Mutational analysis of a nanobody designed against an archaeal PIN domain protein

The starting design was a 124-residue nanobody (VHH) modelled against a largely helical face of its target, a PIN domain-containing protein from Archaea. All structures and outcomes described here reflect a prediction of the interface, and none was measured in the laboratory.

Target sequence: MIEFVLDSYAIIEFLKGNKKFEKYFDEGKSVTTKLQMAEVYFNVLRDFGELMAEYDYDSLIGFEHPLSDETIKGAMRKRLELKQKGKDISYADAIGYQLSLDLKAKFITGDNEFRDLENVIFIK

Starting nanobody: EVQLVESGGGLVQPGGSLRLSCAASGRTFSTKLMGWYRQAPGKGRELVAGIITKTGFTGYADSVKGRFTISRDNAKNTLYLQMNSLRPEDTAVYYCAFTDDLFYTKPRDGFDYWGQGTLVTVSS

A model of the two together, with the target as the first chain:
């Protein structure tokens, strides 16, 4: 049963060796999306180069969860709702968060915009 | 237990060539990333070249692109670094390393498997 949906910040902190995130990196329990994987690839490419970005991306393939049209559309409705409440979240975060709601899993994030929201484990 | 033994270092004139070898014993078929690192006197250890076992992707530091070639011989469990057009700036202790960890950037305290190093001196 999937327990966690990982945002890109959580993945990047884990890659840097932050032990706070270690328990959330279990392929049987944790997932992310291609959007978070894209953000991670960019960050590693920028900071560590092509080889490291390729390697870290390949390691994330086992965590990837497919995105349904329903999750994407639900994410965009959720993003609009939150924007109307004064919160400014990215498309990738909205999709990851909506996926966590759809799976009844917790969204692991370091973004303060999510701190008050249901279904979130905030770690910074 | 995995053990890595480098060979092929030595003294060479600028413009010369050397071929480094790294023989691995123990568990080599589960290795996910193999690479060559170097450490010049007074400097940190830096990645020179690497190869991702699953995909065969090779990556090189900008300073060695076009001059160095990484390769492996799966049958002999041996990693190679062909170094051509050597420059005094290439003088360093060269280490082979590999990891069976999920992510390259995760282990910072020496969980990676490392060889003892082989000295390459390029004297002008």
């Amino acid at each position: 049963m999937i327990e966690f949906v990982l945002d890109s910040y959580a993945i990047i902190e884990f890659l840097k060796g932050n032990k706070k995130f270690e328990k959330y990196f279990d392929e049987g329990k944790s997932v992310t999306t291609k959007l978070q994987m894209a953000e991670v690839y960019f960050n590693v490419l920028r900071d560590f180069g092509e080889l490291m970005a390729e390697y870290d991306y390949d390691s994330l393939i086992g965590f990837e969860h497919p995105l349904s049209d329903e999750t994407i559309k639900g994410a965009m409705r959720k993003r609009l709702e939150l924007k109307q409440k004064g919160k400014d979240i990215s498309y990738a975060d909205a999709i990851g968060y909506q996926l966590s709601l759809d799976l009844k899993a917790k969204f692991i994030t370091g973004d303060n915009e999510f701190r008050d929201l249901e279904n979130v484990i905030f770690i910074k | 237990e995995v053990q890595l033994v480098e060979s092929g270092g030595g003294l060479v004139q600028p413009g010369g060539s050397l071929r480094l070898s790294c023989a691995a014993s123990g568990r080599t078929f589960s290795t996910k990333l193999m690479g060559w690192y170097r450490q010049a006197p007074g400097k940190g250890r830096e990645l020179v070249a690497g190869i991702i076992t699953k995909t065969g992707f090779t990556g090189y530091a900008d300073s060695v692109k076009g001059r160095f070639t990484i390769s492996r011989d799966n049958a002999k469990n041996t990693l190679y670094l062909q170094m051509n057009s050597l420059r005094p700036e290439d003088t360093a202790v060269y280490y082979c390393a590999f990891t069976d960890d999920l992510f390259y950037t995760k282990p910072r305290d020496g969980f990676d498997y490392w060889g003892q190093g082989t000295l390459v001196t390029v004297s002008s």

Residues are numbered sequentially along each chain, not by an antibody scheme. In CDR1, Lys32 and Leu33 rested on target Tyr55, with Leu33 also reaching target Leu51. Ile52 and Phe57 of CDR2 together covered target Glu50, Leu51, Glu54 and Tyr55. In CDR3, Asp101 made a backbone hydrogen bond to target Tyr55, and Phe103 sat among target Phe14, Leu15, Ser59, Leu60 and Phe63.

The first design, G50F, was predicted to bind far worse than the start. Gly50 in CDR2 had only grazed target Leu51, and with phenylalanine there the nanobody could not be placed reliably. The position may have lacked room for a ring.

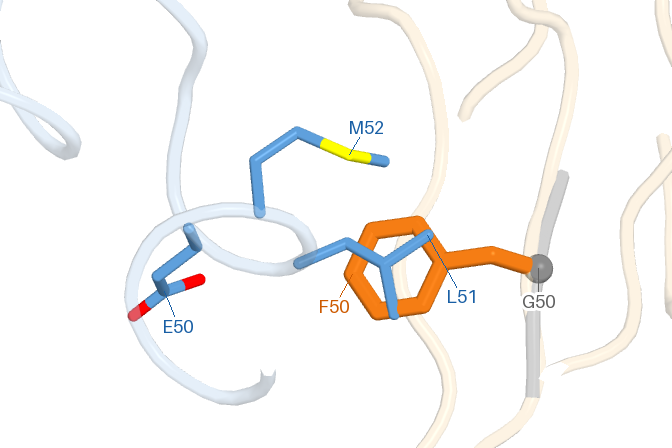
G50F overlaid on the earlier pose near target Glu50, Leu51 and Met52, with the old residue in gray, the new in orange and the target's residues in blue. Throughout, dashed lines are the polar contacts of just the one model drawn; the text follows the consensus of the predictions, so the two can differ.

K32Y also came out behind the starting design in the prediction. The CDR1 lysine had lain against target Tyr55. The mutant gave no dependable binding pose, so its contacts could not explain the loss.

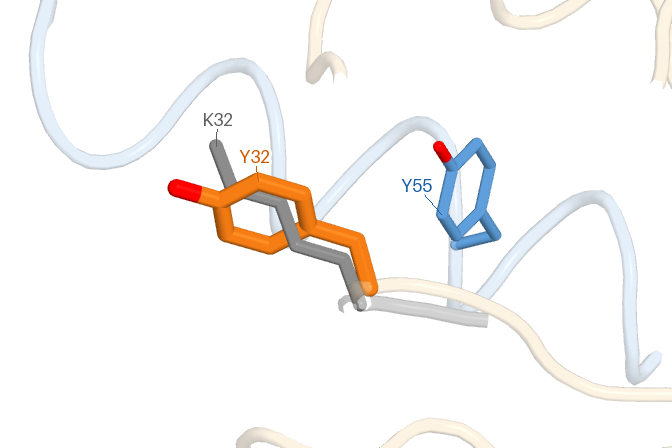
K32Y beside target Tyr55.

D101P+Y104R, both in CDR3, was expected to reduce affinity relative to the start. Asp101 had made a backbone hydrogen bond to target Tyr55, whereas Tyr104 had no stable contact. The mutant's position on the target was uncertain. Proline may have distorted the loop, but neither mutation was tested alone.

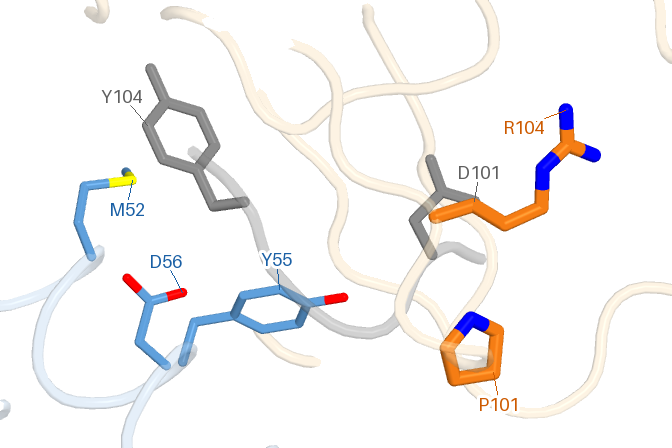
D101P+Y104R overlaid on the earlier pose, with target Met52, Tyr55 and Asp56.

Y104F+K106Q was predicted to strengthen binding and became the best design so far. Unlike the tyrosine, Phe104 settled against target Met52 and Tyr55 and made a backbone hydrogen bond to target Asp56. Lys106 had merely brushed target Leu15, but Gln106 formed a hydrogen bond with it, backbone to backbone, and lay against target Lys16 and Phe48. Binder Leu102 also gained contact with target Ser59. Removing a hydroxyl plausibly suited the nonpolar patch, and removing a positive charge may have eased the approach to target Lys16, although the two effects could not be separated.

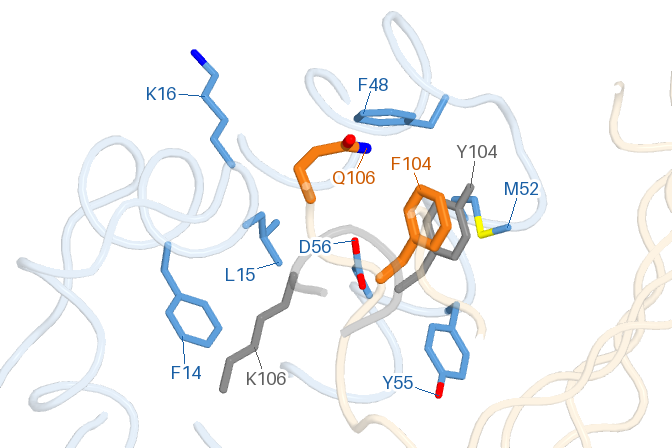
Y104F+K106Q with target Leu15, Lys16, Phe48, Met52, Tyr55 and Asp56.

Adding P107D gave a design that came out ahead in the prediction, and the mutation was kept. Pro107 in CDR3 had made no lasting contact, and Asp107 only skimmed target Lys16 and Gly17. Nearby, binder Gln106 gained packing against target Leu15 while binder Thr105 lost it. The benefit may have come from a loop freed of proline's constraint or from a negative charge near the target lysine.

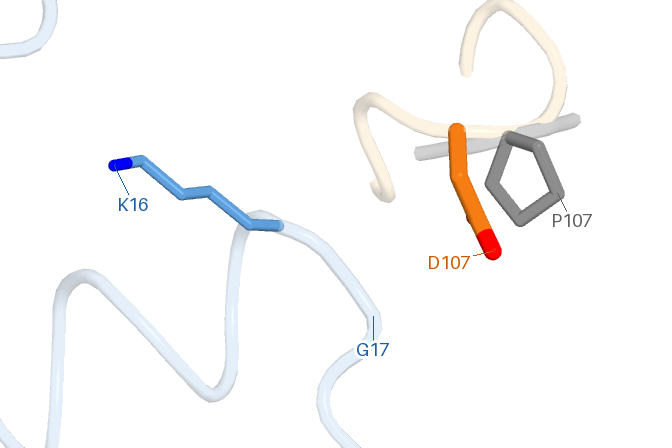
P107D beside target Lys16 and Gly17.

F103L was predicted to impair binding severely compared with the best design so far. Leucine still reached target Phe14, Leu15 and Ser59 and picked up Phe25, but gave up the ring's contacts with Asp56, Leu60 and Phe63. Its CDR3 neighbours suffered too: Leu102 stopped packing against target Ser59, and Phe104 lost target Phe48 and its hydrogen bond to target Asp56. The phenyl ring thus appeared to fill this mostly hydrophobic pocket and to hold the surrounding loop in place.

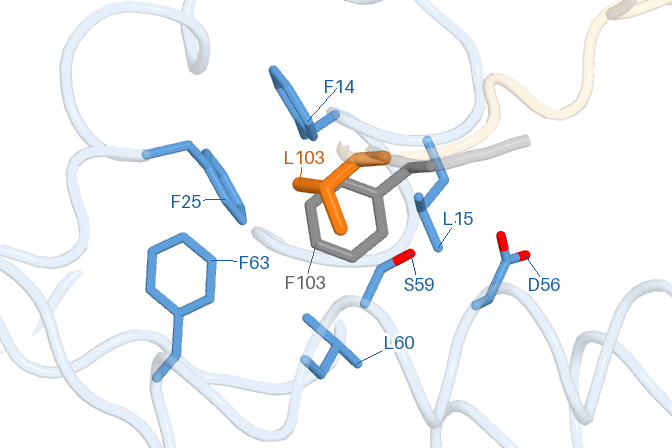
F103L among target Phe14, Leu15, Phe25, Ser59, Leu60 and Phe63.

G50I+L102H+F103N+D107E fell far behind in the prediction. No reliable pose remained to show what replaced the pocket contacts of Phe103 or the backbone hydrogen bond from Leu102 to target Ser59. A small polar asparagine in that pocket was a likely cause, though the other mutations, including added bulk at binder position 50, may have contributed.

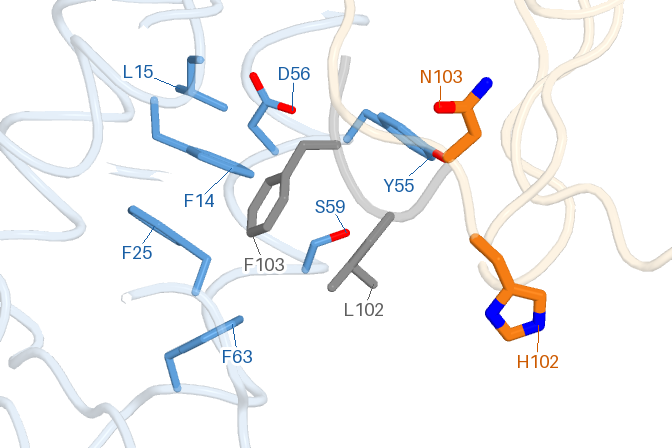
L102H and F103N overlaid on the earlier pose, with target Phe14, Leu15, Ser59 and Phe63.

T31I+D101R+R108G+G110F was expected to enhance affinity, and all four mutations were carried forward. Where Gly110 in CDR3 had made no stable contact, Phe110 lay on target Met52 and Tyr55, while binder Phe111 lost its contact with Met52. Arg101 kept the backbone hydrogen bond to target Tyr55, and binder positions 31 and 108 had no consistent contact before or after. The new hydrophobic packing offered the most visible explanation, but it was not isolated.

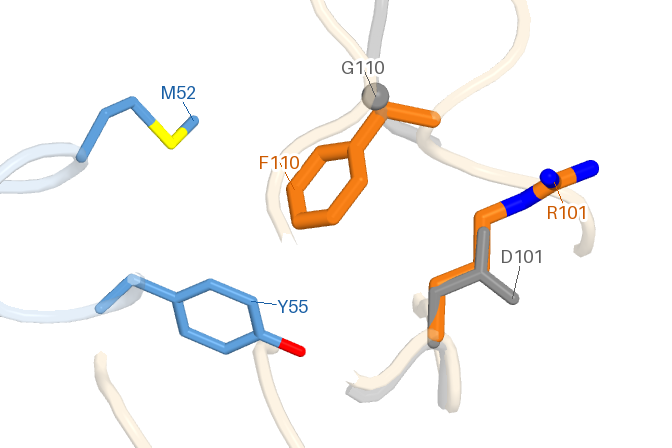
D101R and G110F with target Met52 and Tyr55.

K32R+K54R+L102K+D112N was predicted to bind better still and became the best design so far. Arg32 stayed against target Tyr55 and added hydrogen bonds to it and to target Ser59. In CDR2, Arg54 formed a salt bridge with target Asp58, where lysine had found no steady partner. Lys102 kept leucine's contacts with target Ser59 and added a salt bridge to target Glu27. Binder position 112 remained out of contact, Phe111 regained target Met52, and Phe103 lost target Asp56. Together the changes suggested that long basic side chains suited the polar, acidic rim of the site.

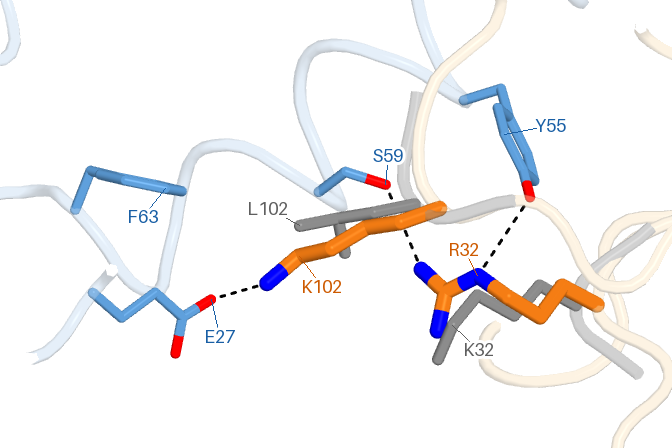
K32R and L102K with target Glu27, Tyr55, Ser59 and Phe63.

F57L+K102N+F104W+F110L was predicted to weaken binding greatly. Leu57 held target Glu54 but lost Glu50 and Leu51, and Asn102 lost both the salt bridge to target Glu27 and the hydrogen bond to target Ser59. Binder Leu110 and Phe111 no longer reached target Met52. Trp104 preserved the phenylalanine's contacts and added target Tyr55, so the three smaller side chains seemed the likelier cause.

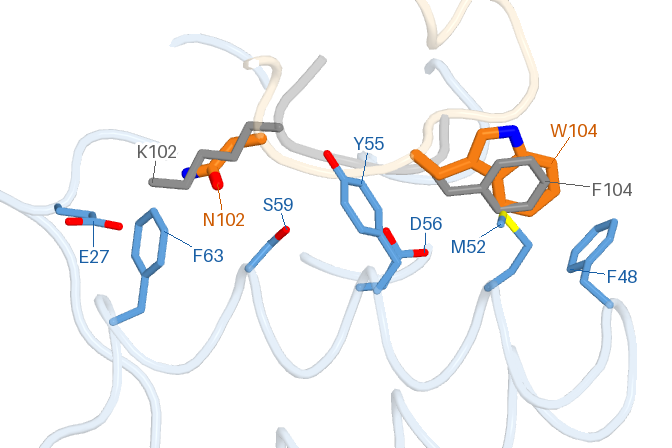
K102N and F104W with target Glu27, Phe48, Met52, Tyr55, Asp56 and Ser59.

R32K+R101S+K102L+T105S came out behind the best design so far in the prediction. Restoring Lys32 removed the hydrogen bonds to target Tyr55 and Ser59, and restoring Leu102 traded the salt bridge with target Glu27 for contact with target Phe63. Ser101 retained the backbone hydrogen bond to target Tyr55, while Ser105 lost threonine's faint contacts. The result was consistent with a contribution from the polar bonds of Arg32 and Lys102, without establishing either one.

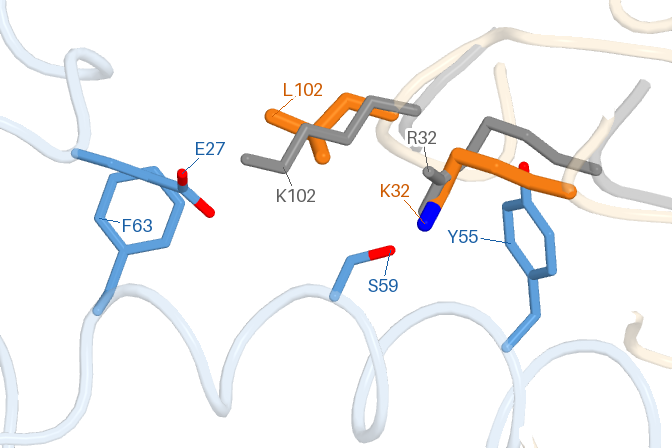
R32K and K102L with target Glu27, Tyr55, Ser59 and Phe63.

F57W+G59N+F103Y+F110R was expected to reduce affinity sharply. In CDR2, Trp57 kept the earlier contacts and Asn59 moved onto target Leu51, which binder Ile52 left. Tyr103 retained only target Phe14 and Leu15 of the pocket, Arg110 lost target Met52 and Tyr55, and Phe104 lost its hydrogen bond to target Asp56. A hydroxyl and a charge were probably unwelcome at these two hydrophobic sites, since burying polar groups without partners is costly.

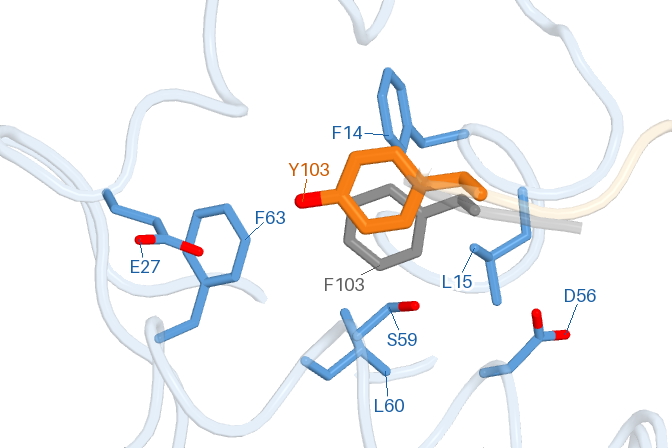
F103Y among target Phe14, Leu15, Ser59, Leu60 and Phe63.

With R32K+F57W+F104I+D107F, the nanobody was predicted to bind far worse than the best design so far. Ile104 kept target Met52 but lost Phe48 and the hydrogen bond to Asp56, and Lys32 again lacked arginine's hydrogen bonds. Phe107 touched target Lys16 instead of Gly17, binder Gln106 stopped packing against target Leu15, and Trp57 had the same partners as Phe57. Branched isoleucine may have been a poor substitute for a flat ring, though the losses were spread over several positions.

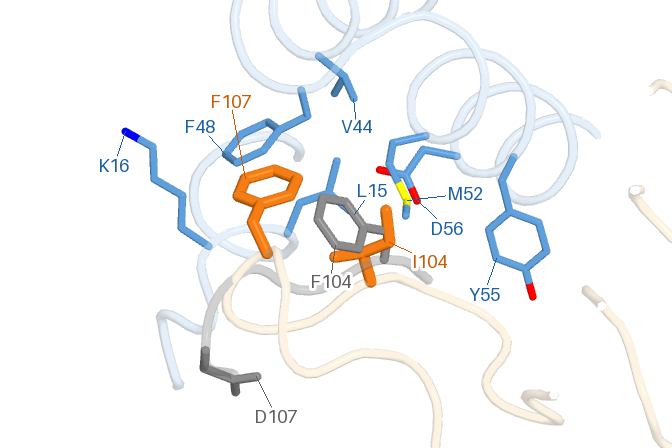
F104I and D107F with target Leu15, Lys16, Phe48, Met52 and Asp56.

Q106N left predicted binding about the same and was not adopted. The shorter CDR3 amide stayed on target Phe48 but lost the backbone hydrogen bond with target Leu15 and the packing against Leu15 and Lys16. The contacts did not explain why this cost so little.

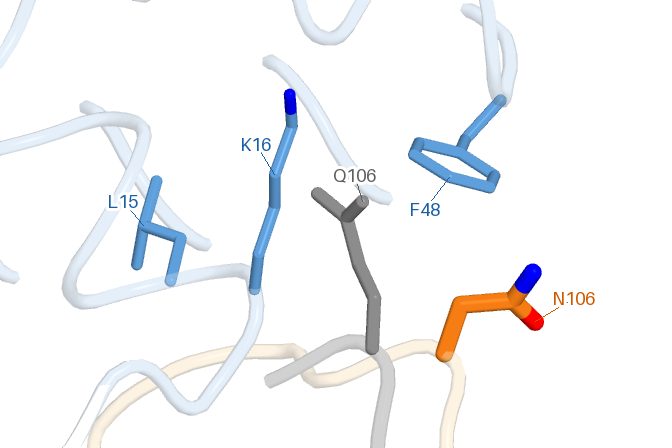
Q106N with target Leu15, Lys16 and Phe48.

G50P+F57I+F104Y+D107N was predicted to impair binding substantially. Tyr104 kept the phenylalanine's contacts, and Asn107 lightly touched target Lys16 and Gly17. Pro50 pressed on target Leu51, but binder Leu33 lost that residue, Ile57 retained only target Glu54, and binder Phe110 and Phe111 both left target Met52. Disturbed packing around CDR2 was a plausible cause, although no single mutation could be blamed.

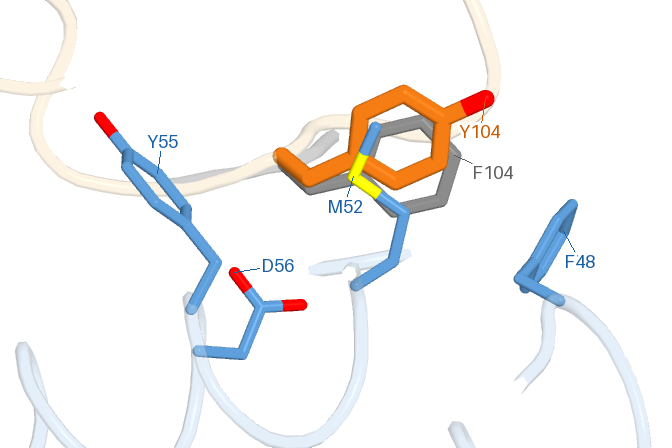
F104Y with target Phe48, Met52, Tyr55 and Asp56.

The best design overall carried T31I+K32R+K54R+D101R+L102K+Y104F+K106Q+P107D+R108G+G110F+D112N. It was predicted to bind far better than the start, with a confidently modelled interface.

Final nanobody: EVQLVESGGGLVQPGGSLRLSCAASGRTFSIRLMGWYRQAPGKGRELVAGIITRTGFTGYADSVKGRFTISRDNAKNTLYLQMNSLRPEDTAVYYCAFTDRKFFTQDGDFFNYWGQGTLVTVSS

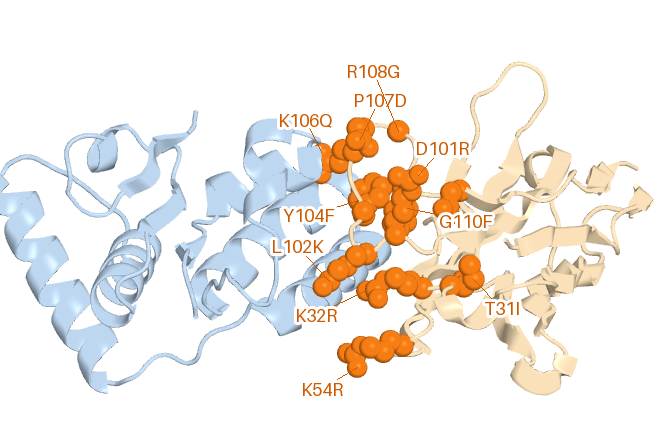
The final complex, with the target in pale blue, the nanobody in pale orange and the side chains that differ from the start as orange spheres.

Against this target, the predictions favored a core of phenyl rings bordered by basic side chains. Binder Phe103, in the pocket lined by target Phe14, Leu15, Leu60 and Phe63, had the clearest support, since leucine alone caused a large predicted loss. The other core preferences came from combined mutations: Phe104 and Phe110 over target Phe48, Met52 and Tyr55, and an aromatic residue at binder position 57, which joined Leu33 and Ile52 around target Leu51. At the rim, the favored design paired Arg32 with target Tyr55 and Ser59, Arg54 with target Asp58, and Lys102 with target Glu27. Aspartate was preferred to proline at binder position 107, either amide served at 106, and the backbone bond at 101 persisted with aspartate, arginine or serine. The predictions disfavored tyrosine at binder position 32, along with every design that replaced Gly50 or put a smaller or more polar side chain in place of Phe57, Phe103, Phe104 or Phe110.